# Minibinder design against a bacterial hydrogenase maturation protease

The target is a bacterial hydrogenase maturation protease, possibly a single domain of it. The site is a largely helical surface where hydrophobic side chains lie beside polar and acidic ones.

Target sequence: MKPLLVLCLGNEILSDDAFGSHVARQLNRIEYELGQDVEVVFASLAGFNLLDLLAGRKKALIVDTIITKKVEPGTVHFFPMGDLIPSRNLAGSHEISLPNALKLADLMGINTPDDIDVLAVEAQDVETLSEQLTEAVKAAIPEAVEYVKGWVVLRNQEISSNGNGEQKSASI

Starting binder, 67 residues: SEEDEDEELSEEEIERLMRAVLEAYKNGDEEALEAFKNSLLSVYRELYEILFDPSFQKRAKEWAKAN

Predicted starting complex, target first:
Amino acid sequence: MKPLLVLCLGNEILSDDAFGSHVARQLNRIEYELGQDVEVVFASLAGFNLLDLLAGRKKALIVDTIITKKVEPGTVHFFPMGDLIPSRNLAGSHEISLPNALKLADLMGINTPDDIDVLAVEAQDVETLSEQLTEAVKAAIPEAVEYVKGWVVLRNQEISSNGNGEQKSASI
Amino acid sequence: SEEDEDEELSEEEIERLMRAVLEAYKNGDEEALEAFKNSLLSVYRELYEILFDPSFQKRAKEWAKAN
């Protein structure tokens, strides 16, 4: 299992809610630039099933949409998950709460990431039944990809510094 | 005093409920699980949806065998 996870969320048929799918496709095209320690996953599921993807990872970046209506559509936000600004697919249903899923994982002795960050684009339309992003959100894809690349570099450096010259027992 | 977080369960109350349901899974206590299922469905739907989702139930039973 790779220690870094880039988890792209969304629904491919709800217009801007497909943003994570498009970012994941672009990241897969440049997989050779991301290094060996990161996995990119697109998931259209939420809640407890996200825990299966997060379990055992050292660090994770969630790529999602958000609707604050305080900034222009296409604006990219970056924040630690511990802030109370819920992205669309982390808070799309109150029955499926990632904070509660993480608490449950802890009680069950399941290791979860040390850091979970969120990269979210301000969406314009997440209700129209369409596979197409709005122009503003589509235009944000290159910026989001650059944010992900920067995050991977940063988190790889942190993992390398902590294990500099000292590999875990599985360094064969 | 009356405007505390009483409508939404506190983090401590949520954790205690999670621990109690996990203990019931661990012990194979089907009567306790059914009682929790019925009470959580009416009182705190979010916790019901997590703890009694079929995918979670399968995992909790596997976890109980390992622990």

Initially, binder helix 2 (Glu15, Met18, Arg19, Leu22) covers the area around target Leu104, Leu107 and Met108. On binder helix 4, Glu46 hydrogen bonds to target Ser97 and Asn100, while Ile50 and Leu51 meet target Leu104. Binder helix 5 (Phe56, Arg59, Trp63) spans target Phe48, Asp52 and Met108.

All structures and binding effects described here are computed predictions, not laboratory measurements. Each mutant is built from and compared with the template, the best design so far. Substitutions always refer to the binder.

## Mutant 1

R19Y + L22A + E49M is predicted to bind far more weakly than the starting template, with no reliable placement on the target. Binder Leu22 normally touches target Leu104, Leu107 and Met108, and alanine is probably too short to cover them. Replacing Arg19, which rests against target Leu107, may add to the loss.

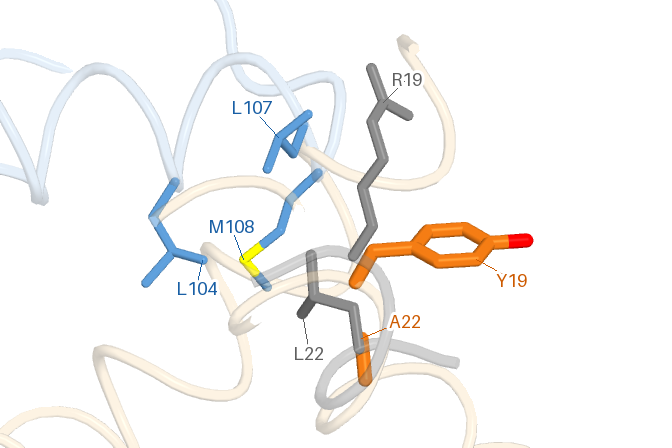
L22A and R19Y overlaid on the template pose, with old side chains gray, new ones orange, and target Leu104, Leu107 and Met108 blue. In every panel, a dashed line is a polar contact in that particular model; some don't hold up in repeat predictions, and the text doesn't count them.

## Mutant 2

L22S + E49D + R59S is predicted to diminish binding greatly. No dependable complex emerges, so any explanation rests on the old contacts. Serine likely replaces neither the hydrophobic bulk of binder Leu22 nor the reach of Arg59, which lies against target Phe48 and forms a salt bridge with Asp52.

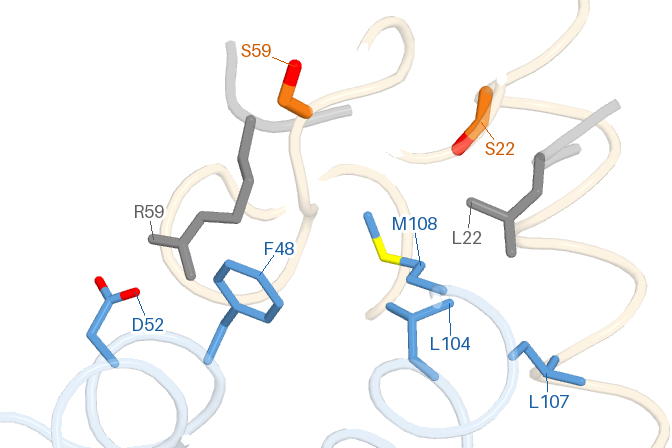
R59S and L22S on the template pose, with target Phe48, Asp52, Leu104, Leu107 and Met108.

## Mutant 3

With E46K + E49H + R59H, the binder is predicted to bind much more weakly, and its position becomes uncertain. Lysine reverses the charge of binder Glu46 and cannot accept hydrogen bonds from target Ser97 and Asn100. The mostly neutral histidine at 59 may also give up the salt bridge to target Asp52.

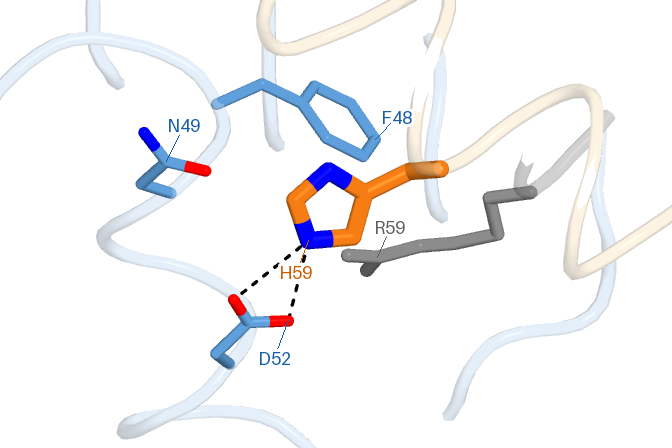
R59H beside target Phe48, Asn49 and Asp52.

## Mutant 4

Predicted binding diminishes sharply with E15A + E46D + F56S, leaving no trustworthy pose. Serine removes the binder ring that contacts target Phe48, Leu104 and Met108, a plausible major cost. Aspartate keeps the charge at 46 but may fall short of target Ser97 and Asn100.

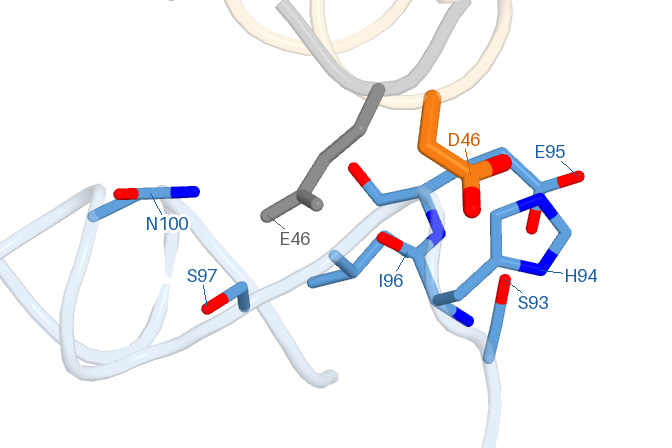
E46D superimposed on the template pose near target Glu95, Ile96, Ser97 and Asn100.

## Mutant 5

Y44H + S55G + A60M is predicted to bind far more weakly and cannot be placed with confidence. The original residues only graze target Asn100, Asn49 and Met108, respectively, so the contacts do not explain the result. Glycine might destabilize binder helix 5, or methionine might crowd the interface.

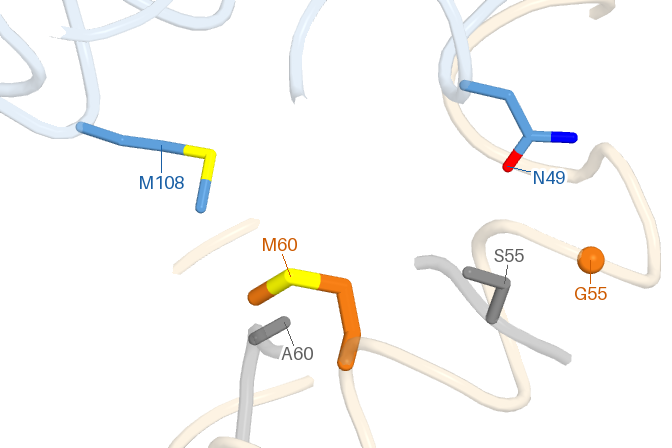
A60M and S55G with target Asn49 and Met108.

## Mutant 6

M18Q + L22F + E46T is predicted to diminish binding severely, and the complex is unresolved. Binder Met18 lies among target Asn100, Lys103, Leu104 and Leu107, where polar glutamine probably suits the leucines less well. Phenylalanine at 22 and threonine at 46 reshape two other contact points, so the cause cannot be isolated.

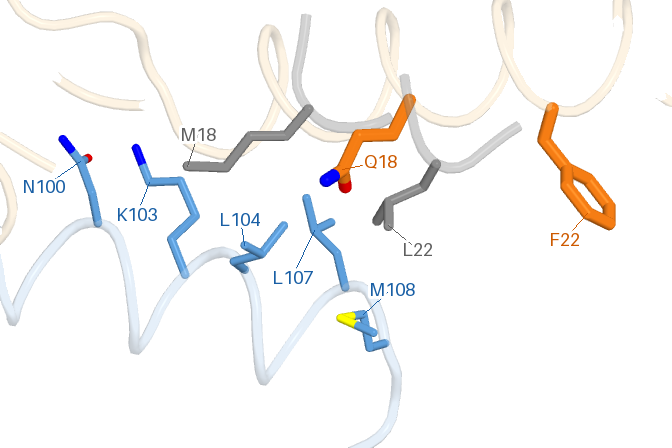
M18Q and L22F overlaid on the template pose, with target Asn100, Lys103, Leu104, Leu107 and Met108.

## Mutant 7

The E11Y + E15Y + R59F mutant is predicted to bind much more weakly, without a settled pose. Phenylalanine could in principle keep the contact of binder Arg59 with target Phe48, but it offers target Asp52 no polar partner. The tyrosines also add bulk to binder helix 2, where Glu15 touches target Leu107.

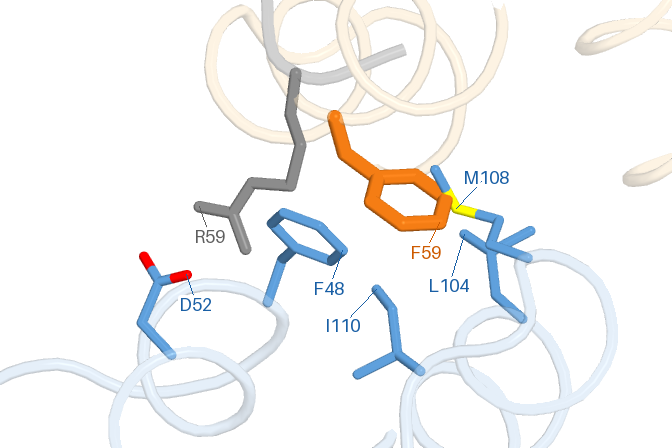
R59F on the template pose among target Phe48, Asp52, Met108 and Ile110.

## Mutant 8

V21F + F36Y + R59Y is predicted to bind far more tightly and becomes the template. Binder Tyr59 keeps the contact with target Phe48, adds Ile110, and replaces the Asp52 salt bridge with a hydrogen bond. A ring with a polar tip appears well suited to this boundary between hydrophobic and acidic surface.

Binder Phe21 newly reaches target Leu104 and may share the credit, while Tyr36 makes no persistent contact. Binder Ile50 and Ser55 also gain contact with target Phe48. Against this, binder Leu51 leaves target Leu104, Trp63 loses its hydrogen bond to the target Met108 backbone, and binder Asp53 approaches the similarly charged target Glu95.

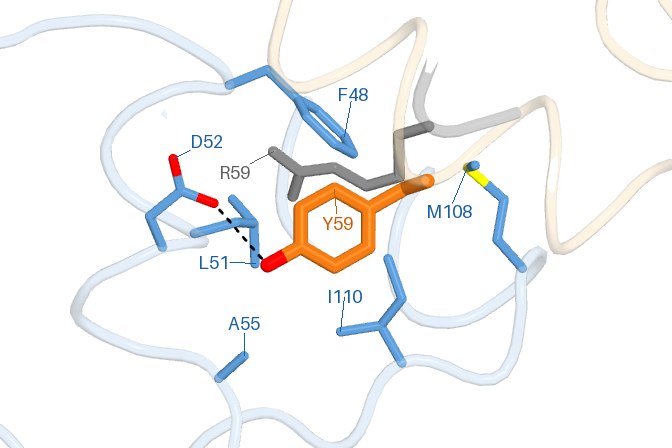
R59Y with target Phe48, Asp52, Met108 and Ile110.

## Mutant 9

Relative to the new template, F21S + L22M + E46R is predicted to bind far more weakly. No convincing complex forms in the model. Binder Glu46 in the template touches target Ile96 and hydrogen bonds to Asn100, a setting that may not suit a longer, positive arginine. Serine at 21 also removes the ring facing target Leu104.

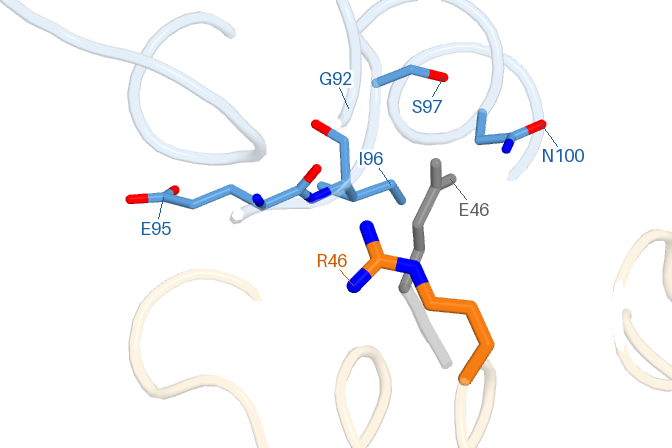
E46R near target Glu95, Ile96, Ser97 and Asn100.

## Mutant 10

R19I + L22F + E46G is predicted to diminish binding greatly, leaving the orientation undetermined. Glycine deletes the side chain that meets target Ile96 and Asn100 and may loosen binder helix 4. Phenylalanine at 22 again accompanies a loss, hinting that shape matters there as well as hydrophobicity.

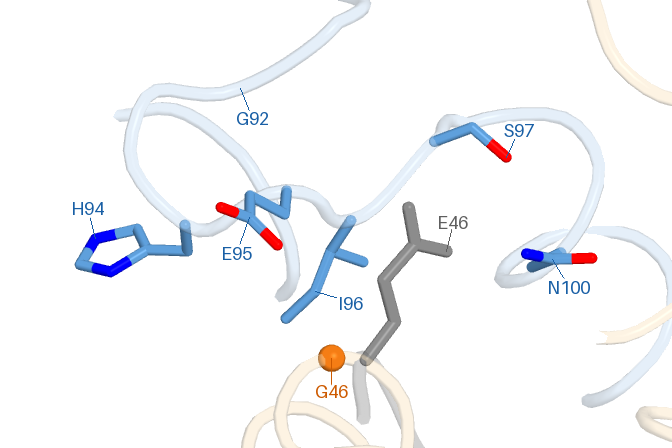
E46G beside target Glu95, Ile96, Ser97 and Asn100.

## Mutant 11

I50L + S55T + A66R is predicted to boost binding, and all three substitutions enter the template. Binder Leu50 retains target Phe48 and Ile96 as partners. Thr55 keeps the contact with target Phe48 and the hydrogen bond to Asn49, loses the one to Asp52, and now also nestles against Asn49, perhaps through its added methyl group.

Binder Arg66 has no lasting target contact, and Phe21 loses target Leu104. Binder Asp53 is no longer close to target Glu95, which may ease repulsion. No single substitution can be credited.

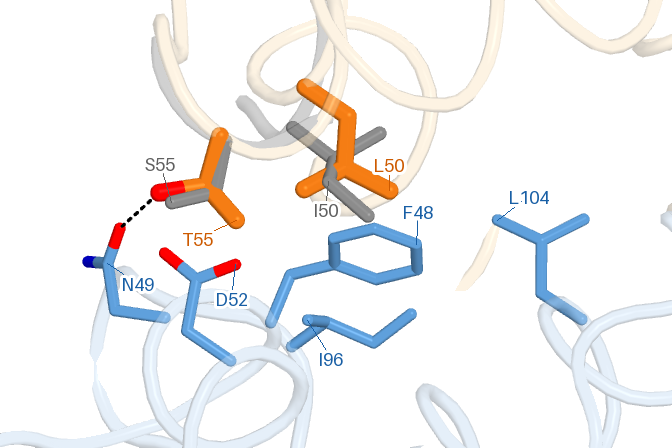
S55T and I50L with target Phe48, Asn49, Asp52 and Ile96.

## Mutant 12

E46R + D53R + A60K is predicted to bind much more weakly than this template, with no credible pose. Binder Glu46 now lies against target Glu95 and Ile96, while the other two positions only brush the target. Arginine looks attractive beside an acid, but any attraction is apparently outweighed by poor fit or by the accompanying substitutions.

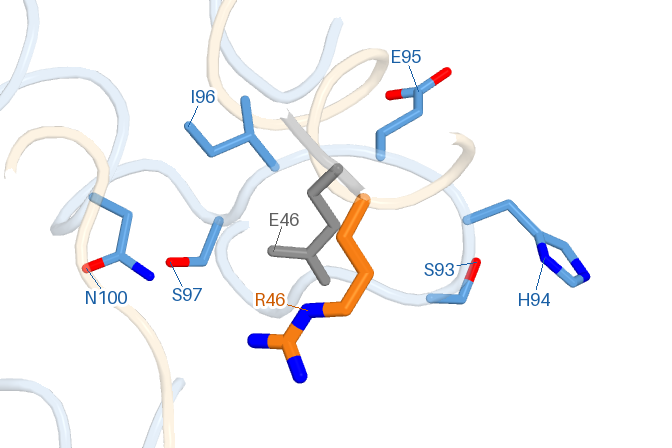
E46R overlaid on the template pose near target Glu95, Ile96 and Asn100.

## Mutant 13

For R19Q + L22A + T55D, predicted binding diminishes steeply and the placement is unreliable. Alanine again shortens the side chain covering target Leu104, Leu107 and Met108. Aspartate at 55 puts a charge beside target Phe48 and may be repelled by target Asp52.

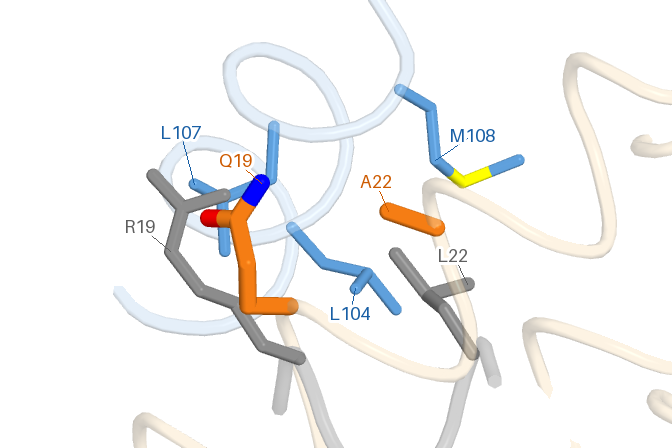
L22A and R19Q facing target Leu104, Leu107 and Met108.

## Mutant 14

I14E + F56W + Y59L is predicted to bind far more weakly. Binder Trp56 keeps the partners of phenylalanine and adds target Leu51, but Leu59 retains only target Phe48, losing Ile110 and the Asp52 hydrogen bond. Binder Glu14 makes no stable contact. Binder Met18, Glu46 and Thr55 also lose packing against target Leu107, Glu95 and Asn49, respectively, suggesting a poorer fit across the interface.

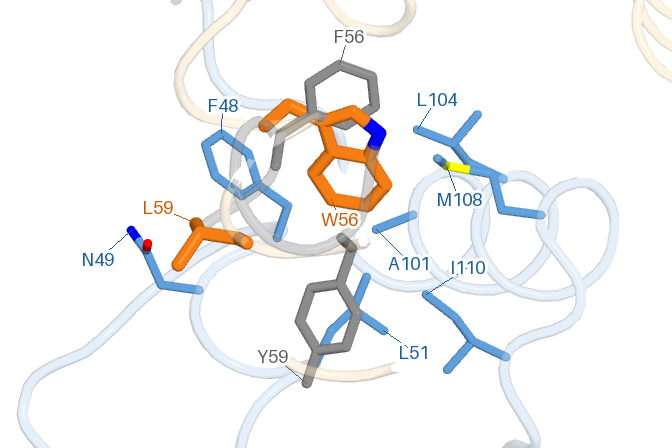
F56W and Y59L among target Phe48, Leu51, Leu104, Met108 and Ile110.

## Mutant 15

L22R + E46P + Y59A is predicted to diminish binding drastically and yields no well-defined complex. Each substitution is a plausible cause. Arginine brings charge to the target's leucine patch, proline can disrupt binder helix 4, and alanine removes the side chain linking target Phe48, Ile110 and Asp52.

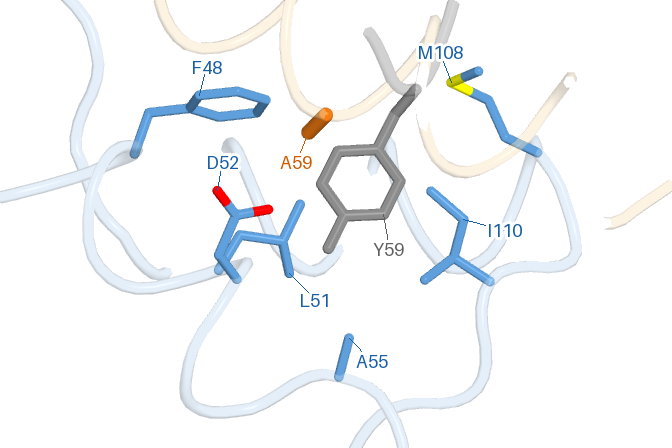
Y59A with target Phe48, Asp52 and Ile110.

## Mutant 16

With E2N + Y36F + F56I, the design is predicted to bind much more weakly. Binder positions 2 and 36 have no regular target contact before or after, which points to position 56. Isoleucine keeps target Leu104 but loses Phe48 and Met108, probably because it lacks the ring's span.

Binder Tyr59 also loses target Phe48, among other lost contacts. New contacts from binder Leu50 and Leu51 do not compensate.

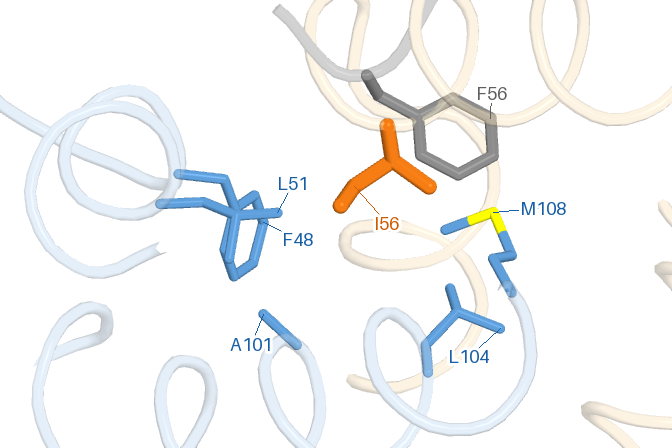
F56I among target Phe48, Leu104 and Met108.

## Mutant 17

E15F + M18F + Y59N is predicted to bind far more weakly, with its docking left uncertain. A rigid ring may not fit where flexible binder Met18 lies along target Leu104 and Leu107. Asparagine at 59 can form hydrogen bonds but lacks the broad face that tyrosine presents to target Phe48 and Ile110.

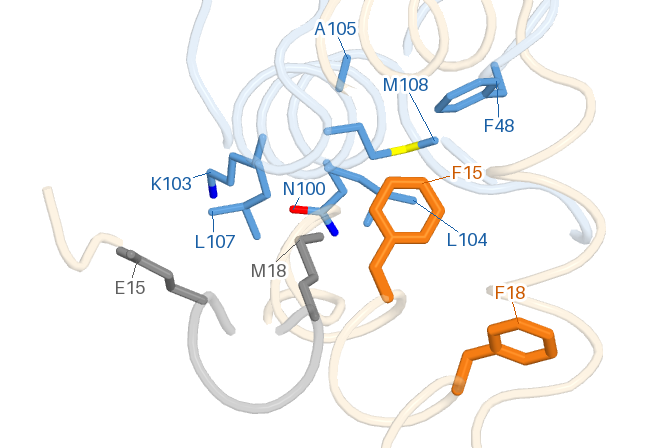
M18F and E15F on the template pose, with target Asn100, Lys103, Leu104 and Leu107.

## Mutant 18

L41H + T55S + Y59H is predicted to leave binding about unchanged, so the template stays. Binder His59 preserves the contacts with target Phe48 and Ile110 and the hydrogen bond to Asp52, supporting the value of a polar ring. The loss in mutant 3 may therefore owe more to its other substitutions, although the template differs.

Binder Ser55 loses target Phe48 and shifts its hydrogen bond from Asn49 to Asp52. Binder His41 makes no consistent contact, while Leu47 gains target Leu104.

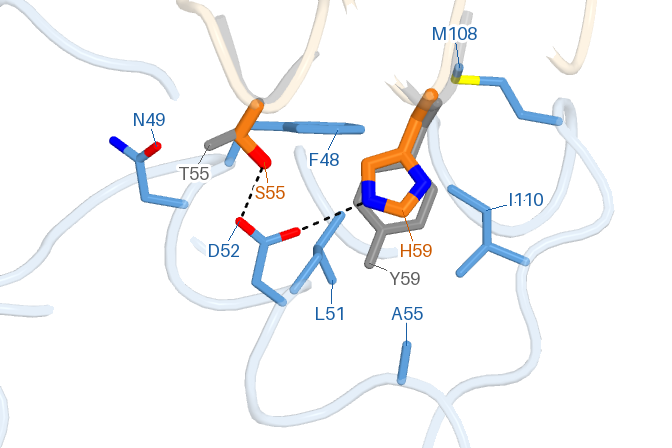
Y59H and T55S with target Phe48, Asn49, Asp52 and Ile110.

## Mutant 19

E11L + M18I + K58L is predicted to diminish binding heavily, and no reliable pose remains. The leucines cannot form the salt bridges from binder Glu11 to target Lys103 and from binder Lys58 to target Asp52. Any relief of repulsion between Glu11 and target Asp83 seems insufficient, and branched isoleucine may fit position 18 less well than methionine.

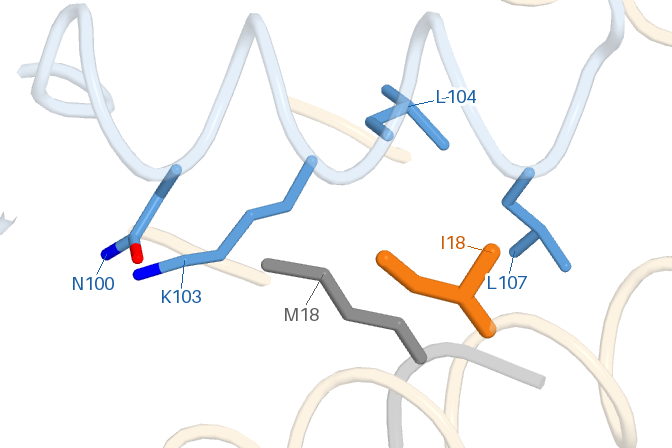
M18I beside target Asn100, Lys103, Leu104 and Leu107.

## Final design

The best design is mutant 11, which carries V21F + F36Y + I50L + S55T + R59Y + A66R. It has a confidently modelled interface and is predicted to bind far more tightly than the start.

Final sequence: SEEDEDEELSEEEIERLMRAFLEAYKNGDEEALEAYKNSLLSVYRELYELLFDPTFQKYAKEWAKRN

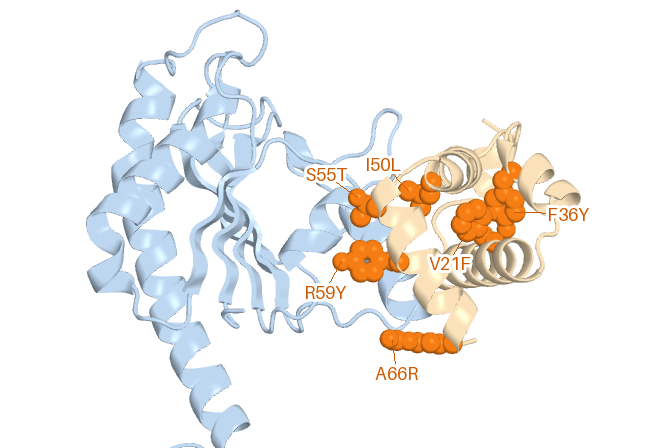
The final complex, with the target pale blue, the binder pale orange, and side chains that differ from the start as orange spheres.

## What the target wants from a binder

The predictions favor close hydrophobic coverage of target Phe48, Leu104, Leu107 and Met108. The binder supplies it with flexible Met18, leucines at 22 and 50, Phe56 and Trp63. At binder position 59, they favor a ring that can hydrogen bond, tyrosine or histidine, joining target Phe48 and Ile110 to Asp52.

Around this core, the favored binder keeps Glu46 against the target loop at Ile96, a small hydroxyl side chain at 55 beside target Asn49, and salt bridges from Glu11 and Lys58 to target Lys103 and Asp52.

The predictions disfavor mutants that shrink or enlarge binder Leu22 or Phe56, replace Met18 or Glu46, put polar groups on the leucine patch, or strip position 59 of its ring or polar group. Because every mutant combines substitutions, these preferences are inferences from recurring patterns.